The target is a VOC family protein from Georgenia. The site combines an exposed strand, a short stretch of helix and several neighbouring loops, and the binder is a 65-residue minibinder.

Target sequence: MTVPATLDHLLWAVPDLADGVAHLAGLTGVEAVRGGSHPGLGTANHLLALDLPGTTGPRRTYLEVIGPDPEQGLPADRVGLGVGHVREPSLHTWAVRPADLDETVRDAAAAGIDVGEVRATERTTPDGRLLRWRMTPGSAGIRPFLIDWRDTPHPAQGELPALTLLELSAEAPDAPAATRMLAALGAPLTVTAGPRALLRAVLDTPRGRVVLATA

Starting binder: MDLPEDFKPYEVYIEVKYKGKVEKMKFTGYGKTAEELKEILLKYLKNAYDKLGDGNYEIKIKVEE

A model of the two together, with the target as the first chain:
Amino acid sequence: MTVPATLDHLLWAVPDLADGVAHLAGLTGVEAVRGGSHPGLGTANHLLALDLPGTTGPRRTYLEVIGPDPEQGLPADRVGLGVGHVREPSLHTWAVRPADLDETVRDAAAAGIDVGEVRATERTTPDGRLLRWRMTPGSAGIRPFLIDWRDTPHPAQGELPALTLLELSAEAPDAPAATRMLAALGAPLTVTAGPRALLRAVLDTPRGRVVLATA
Amino acid sequence: MDLPEDFKPYEVYIEVKYKGKVEKMKFTGYGKTAEELKEILLKYLKNAYDKLGDGNYEIKIKVEE
């Protein structure tokens, strides 16, 4: 298994957003496009779409380059998701899009896996459309957060340049436990034993193959 | 969630009137206090709408819990 069918997006965390976007563009040959900001969390992002081999139809997977937002000016220890403590670019966390978010959360809880409380976001656009989406809280590591876009257009379907994601995998000190946890979340990965938890993504890019990993 | 220890979750409500139209958002935000989070959000939103530079806007922010 190369990439889980439920993969929604990967988070590439960088210490400085402008430098991180430029560095990734140098590695891959593709520049991530400005997405937005996370008011009150102190982060902002740029986006790239991810194409998955052997799939057709609308894009539903993307790479988020995330870093401290200089417009918010928060101290490093106040920036959300632990992004203020990132000292070098890192594959920080990821998200999956289960078919039924509430069912997945209940089943995970029954298996002893706490993904946190589901949080809802609503937006009424200037033209009167109501957009809603739901997700569990994110955290650094190999456990993904869960997202349900509901009636919100998927970010990967915007006007984004793309890279191809060939493989996503993980290492963990207890690889069997990590494998069971990921399977219970509908997010199966190949997990190998290693001294620490990390994610690894292999991309096919205009500049050749690029490996992104937890730093 | 990897947030600073003294950050708390709040329910945030934002309404912006701009060029005769209304946009609303409701989401969970995080901060030390409701007052600080409101100030950060207001500063960010004012800066964003000031950069547009082509009309009056009105921002209402409510932060609770």

All structures and binding outcomes here come from computational prediction, with no assay behind them. Each step edits the template, meaning the best design so far.

## Step 1: positions 6, 24 and 27

D6W + K24N + F27N gives a large predicted loss. In the template, Asp6 forms a salt bridge with target Arg78, Lys24 pairs its backbone with target Thr124, and Phe27 rests against target Thr121. The variant cannot be placed reliably, and the three effects cannot be separated.

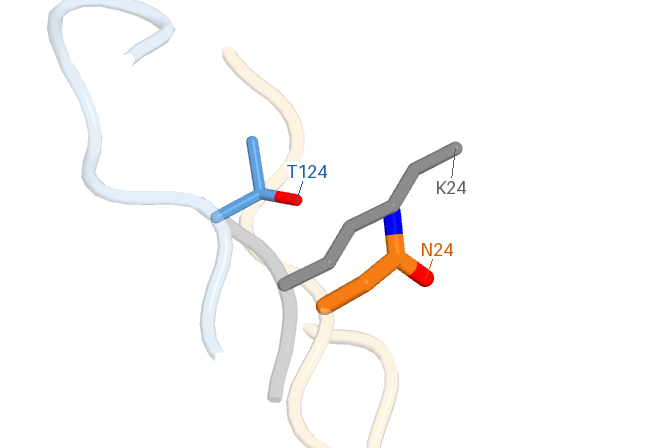
K24N beside target Thr124, with the old side chain gray, the new one orange and target residues blue. These views use one predicted model apiece and draw its polar contacts as dashes; the description keeps to bonds found in a majority of the models.

## Step 2: positions 1, 32 and 47

M1L + K32Q + N47H is a much poorer predicted binder. Met1 lies against target Pro137, Lys32 against target Arg78, and Asn47 only grazes target Glu71. Glutamine removes a positive charge beside Arg78, which sounds attractive, but no dependable pose emerges to show its effect.

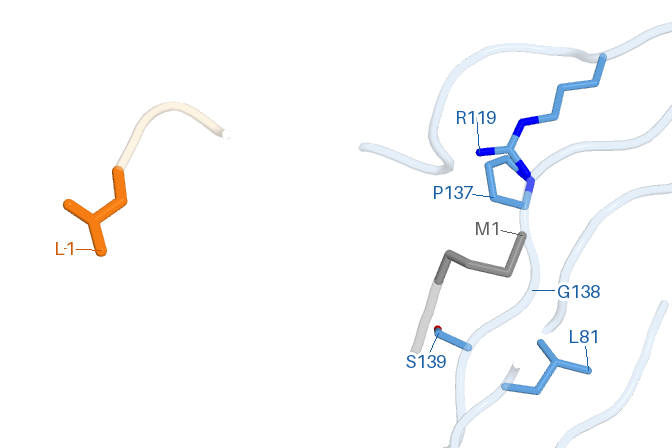
M1L, overlaid on the earlier pose, near target Leu81, Pro137 and Gly138.

## Step 3: positions 1, 3 and 24

M1F + L3M + K24E is predicted to be deleterious. It alters both the N-terminal residues touching target Pro137 and Gly80 and a residue paired with the target strand. The binding mode becomes uncertain, leaving the cause open.

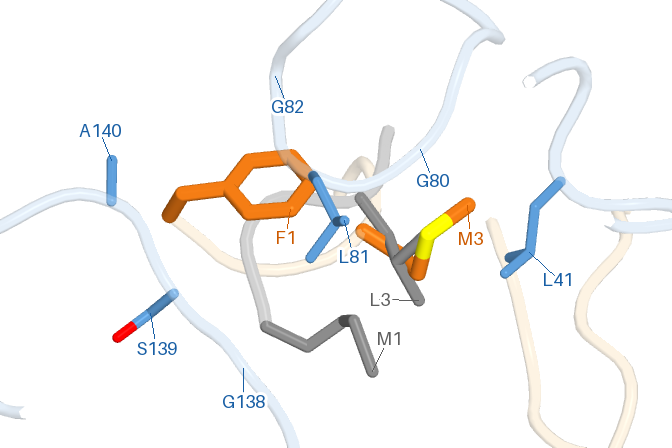
M1F + L3M, overlaid on the earlier pose, near target Leu41, Gly80 and Gly138.

## Step 4: positions 27, 30 and 41

F27S + Y30F + L41V is predicted to be very harmful. The binder's Phe27, Tyr30 and Leu41 touch target Thr121, Leu41 and Pro39, respectively. All three become smaller, so lost packing is plausible, though there is no trustworthy pose to check.

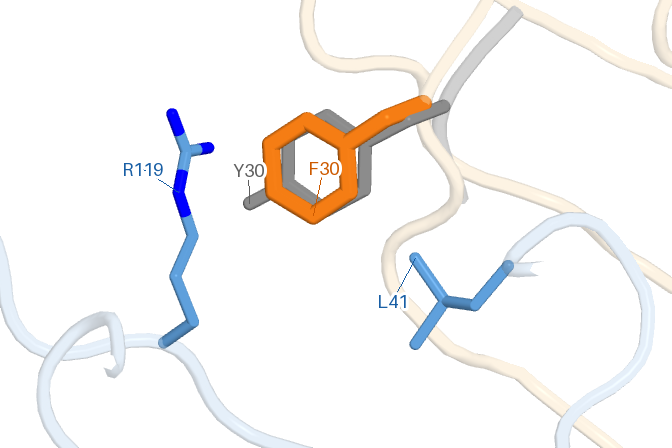
Y30F beside target Leu41 and Arg119.

## Step 5: positions 25, 26 and 40

M25F + K26M + I40F is predicted to be neutral, and the template stays. Phe25 keeps the contact with target Arg123. Met26 retains the backbone hydrogen bond to target Glu122 and adds Ala120, while Phe40 touches target Gly40 as well as Leu74. Meanwhile, binder Asp2 and Pro4 lose some contacts, perhaps cancelling the additions.

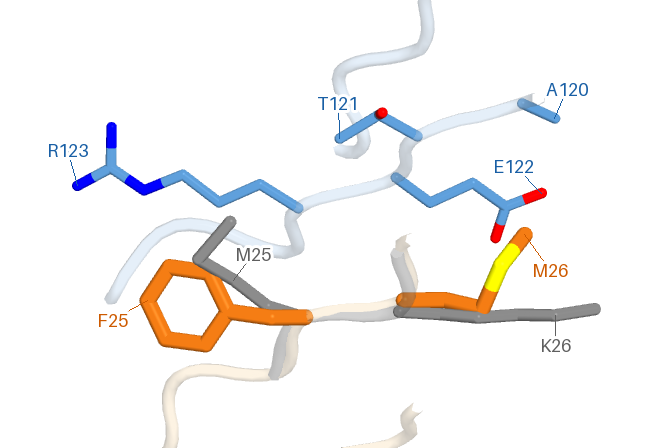
K26M + M25F along target Ala120 to Arg123.

## Step 6: positions 2 and 25

D2I + M25D brings a predicted loss, with no well-defined pose. Asp2 sits among target Leu81, Gly82, Ser139 and Ala140, and isoleucine cannot reproduce its side-chain hydrogen bond to the Ala140 backbone. Aspartate also offers less surface than Met25 to target Arg123. Either could matter.

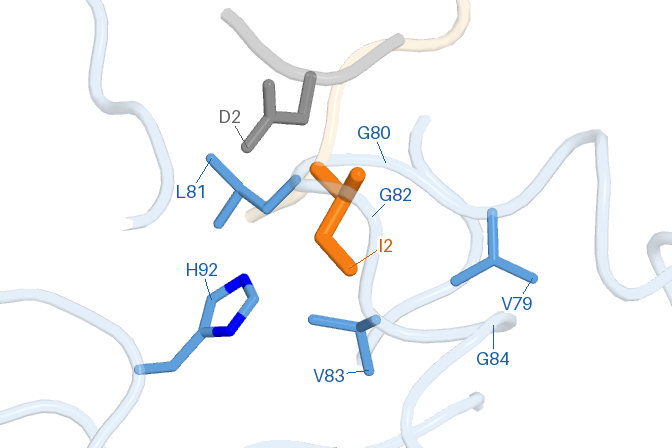
D2I, overlaid on the earlier pose, near target Val79 to Gly84.

## Step 7: positions 21 and 23

K21R + E23M is predicted to be strongly deleterious. Both original residues touch target Pro126, and Glu23 forms a salt bridge with target Arg123. The variant's position is unresolved, but methionine cannot supply that charge, making it the likelier culprit.

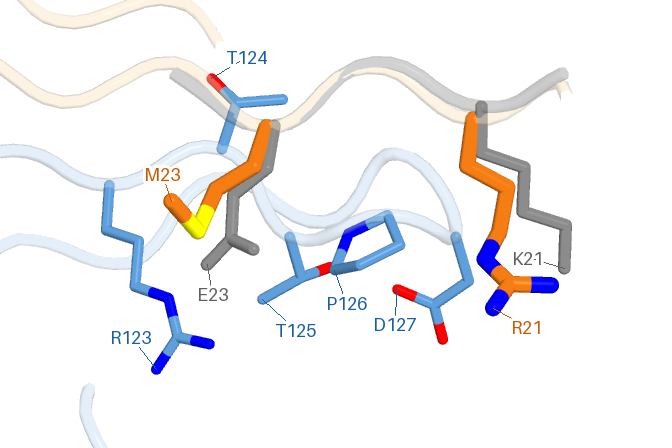
E23M + K21R, overlaid on the earlier pose, near target Arg123 to Asp127.

## Step 8: position 23

G in place of E, written E23G, is a poorer predicted binder and cannot be positioned with confidence. This isolates Glu23, whose side chain pairs with target Arg123 and lies against Thr125 and Pro126. Glycine probably costs those contacts and may also loosen the binder's strand.

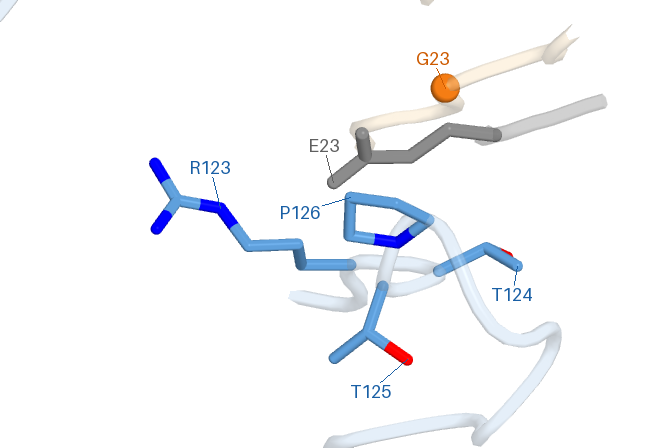
E23G beside target Arg123 to Pro126.

## Step 9: position 4

P4S is predicted to be harmless but no improvement, so it is not kept. Pro4 touches target Asp77 and Arg78, whereas serine makes no lasting contact. The salt bridge from binder Asp6 to Arg78 also disappears, along with some Met1 and Asp2 contacts, suggesting that these are individually dispensable.

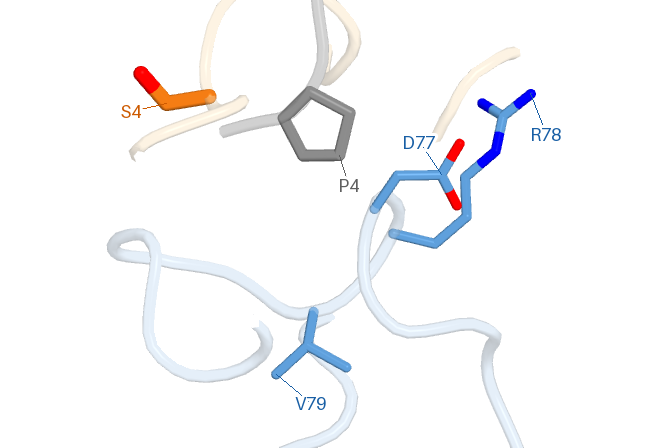
P4S near target Asp77, Arg78 and Val79.

## Step 10: positions 3, 30 and 47

L3V + Y30L + N47V produces a large predicted loss. The side chains facing target Gly80 and Leu41 both shrink, and the marginal neighbour of target Glu71 turns nonpolar. Poorer coverage of the loops may be responsible, but the pose is too uncertain to tell.

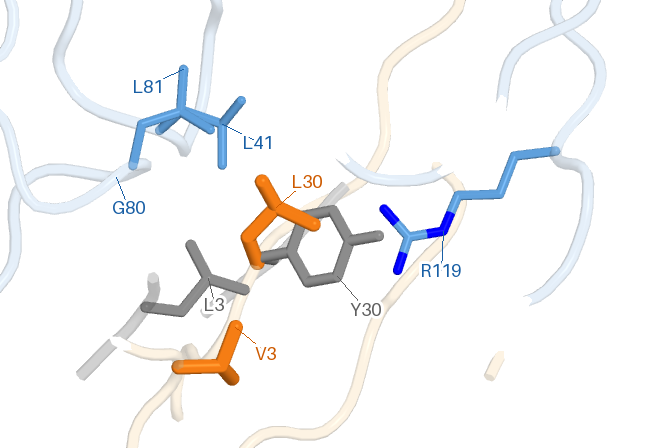
Y30L + L3V, overlaid on the earlier pose, near target Leu41, Gly80 and Leu81.

## Step 11: position 32

K32Y is predicted to be very harmful, and no reliable complex results. Lys32 lies against target Arg78 despite their like charges. Both replacements tried here remove that repulsion, yet both appear in poorer designs. Lysine may contribute packing or support the binder's loop; the contacts do not settle it.

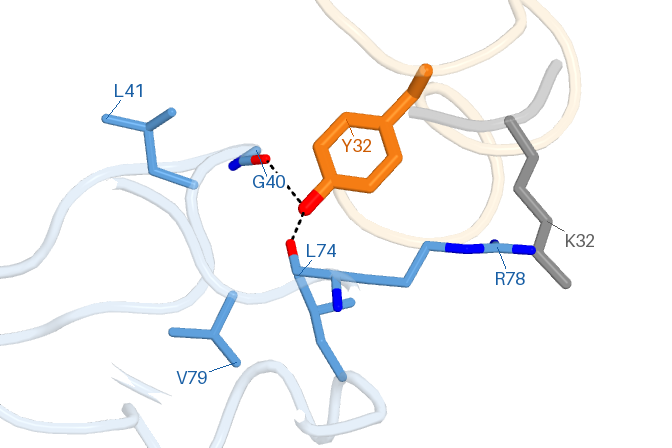
K32Y near target Leu41, Leu74 and Arg78.

## Step 12: positions 3, 31 and 52

L3F + G31A + L52K gives a large predicted gain and becomes the template. Leu3 touched only target Gly80, while Phe3 also reaches target Leu41. A broad ring plausibly suits this surface, where glycine leaves the backbone exposed. Binder Tyr44 gains contact with target Glu71, although the Asp6 salt bridge and some Asp2 and Pro4 contacts go.

Neither Ala31 nor Lys52 steadily touches the target, but they could help the fold, so Phe3 cannot take sole credit.

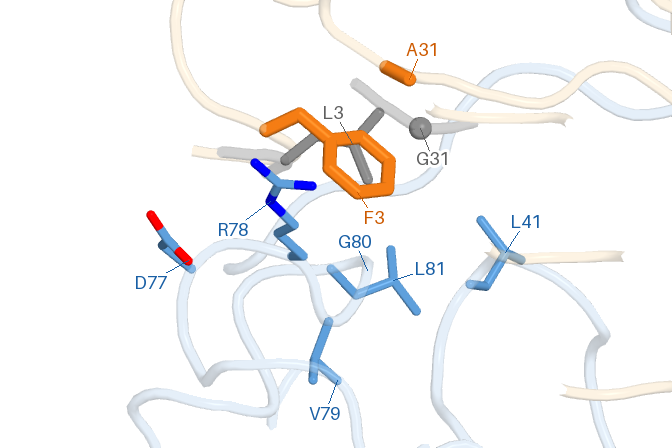
L3F + G31A near target Leu41 and Asp77 to Leu81.

## Step 13: positions 1 and 41

M1G + L41F is a far poorer predicted binder, without a settled pose. In this template Met1 only brushes target Leu81, and binder Leu41 rests on target Pro39. Glycine may loosen the terminus, or phenylalanine may crowd the proline.

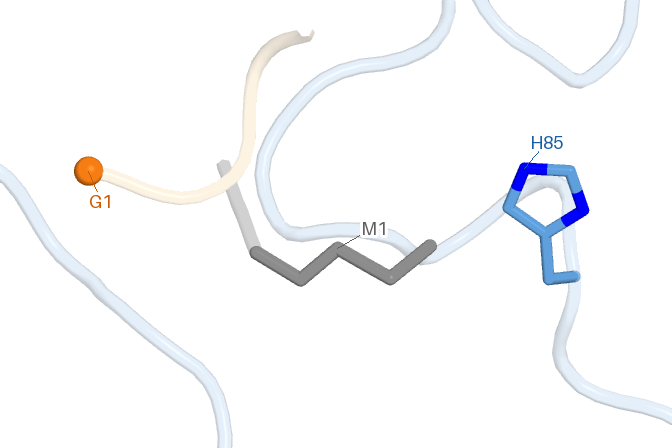
M1G, overlaid on the earlier pose, near target His85.

## Step 14: positions 5 and 27

E5S + F27L is predicted to be beneficial, and both edits carry forward. Position 5 makes no steady target contact either way, and Leu27 only skims target Ala120 and Thr121, where Phe27 leaned on Thr121. The additions are elsewhere: Met1 touches target Leu41 and forms a backbone hydrogen bond with Leu81, while Phe3 reaches target Val79. The pair may let the N-terminus seat better.

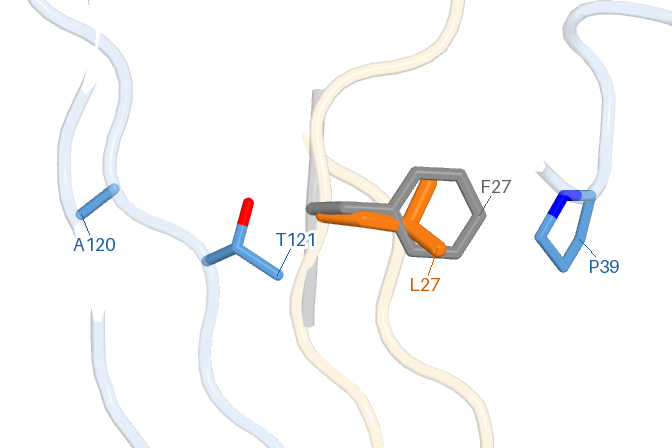
F27L near target Pro39, Ala120 and Thr121.

## Step 15: positions 2, 23 and 25

D2S + E23A + M25Q leads to a large predicted loss. Ser2 hydrogen-bonds to target Gly82 and Gly138 but gives up Asp2's contacts with Leu81, Ser139 and Ala140. Ala23 loses the salt bridge to target Arg123, although Gln25 still touches that arginine. Met1 also sheds several contacts. Both ends of the interface appear to suffer.

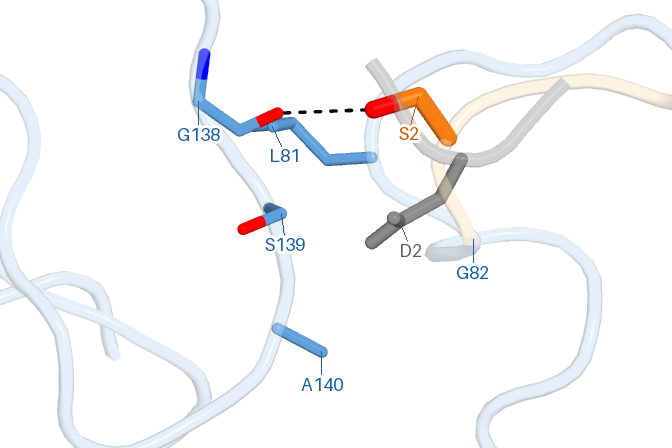
D2S near target Leu81, Gly82 and Gly138 to Ala140.

## Step 16: position 28

T28V is predicted to be strongly deleterious, leaving the pose undetermined. Thr28 lies against target Arg119. Valine is nearly the same shape but swaps a hydroxyl for a methyl, so polarity probably matters here, although no hydrogen bond to the target explains it.

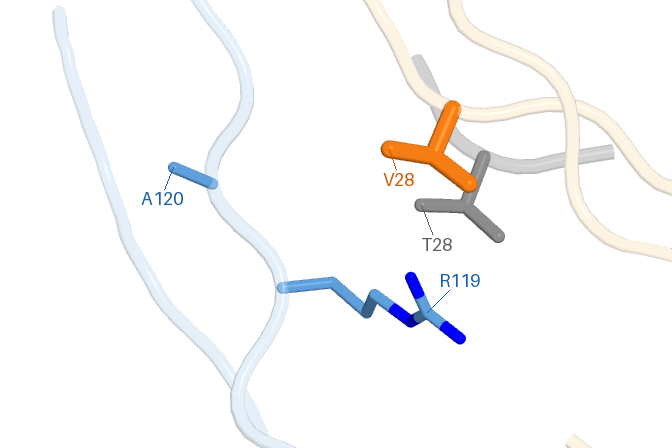
T28V beside target Arg119 and Ala120.

## Step 17: positions 2, 3 and 26

D2S + F3Y + K26E is a much poorer predicted binder and yields no credible placement. Asp2 is replaced again, and a hydroxyl is added to the ring nestled among target Leu41, Arg78, Val79 and Gly80. Glu26 would also put a negative charge beside target Glu122. Any of these could contribute.

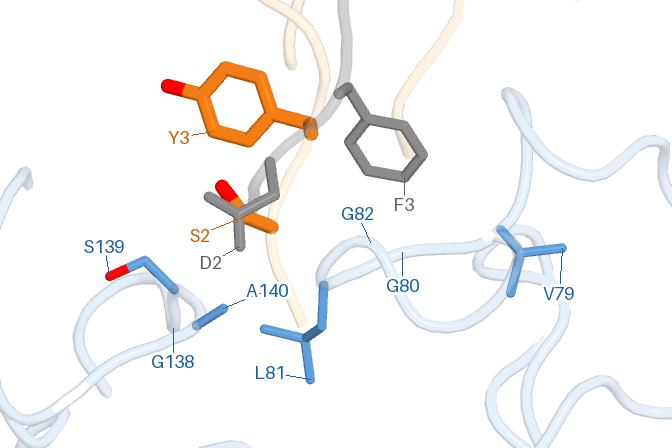
F3Y + D2S, overlaid on the earlier pose, near target Val79 to Gly82 and Ser139.

## Step 18: position 48

A48K gives a predicted gain and is kept. Neither residue at this position in the binder's helix makes steady target contact, so direct contacts do not explain the result. An effect on the helix or on overall charge is possible.

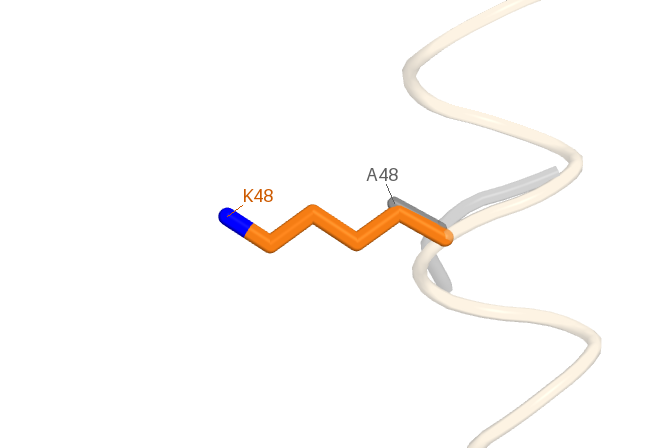
A48K, with no target residue close enough to draw.

## The final design and the target's preferences

The best design carries L3F + E5S + F27L + G31A + A48K + L52K. It is a far better predicted binder than the start, with a confidently modelled interface.

Final binder: MDFPSDFKPYEVYIEVKYKGKVEKMKLTGYAKTAEELKEILLKYLKNKYDKKGDGNYEIKIKVEE

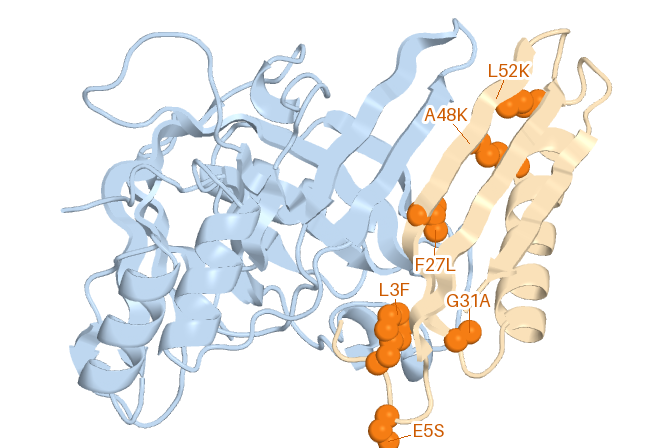
The final complex, with the target pale blue, the binder pale orange and changed side chains as orange spheres.

The predictions favor an N-terminus fitted into the target's loops. That means Met1 against target Leu41, Leu81 and Pro137, Asp2 hydrogen-bonding to target Ala140, and a phenylalanine at position 3 covering target Leu41 and Arg78 to Gly80. The evidence for these comes from combined edits.

Along the target strand, they favor backbone pairing from binder positions 24 and 26 to Thr124 and Glu122, an acidic Glu23 facing target Arg123, and a small polar Thr28 beside target Arg119. Binder Tyr30 covers target Leu41, while the helix presents nonpolar Ile40 and Leu41 and aromatic Tyr44 to target Leu74 and Pro39. The final model also has salt bridges from binder Glu11 to target Arg119 and from binder Glu36 to target Arg78.

The clearest things to avoid are glycine at 23, valine at 28 and tyrosine at 32, each predicted to be harmful alone. Extra bulk at 25 and 40, combined with methionine at 26, brings no predicted benefit, whereas a position away from the interface, such as 48, can still improve predicted binding.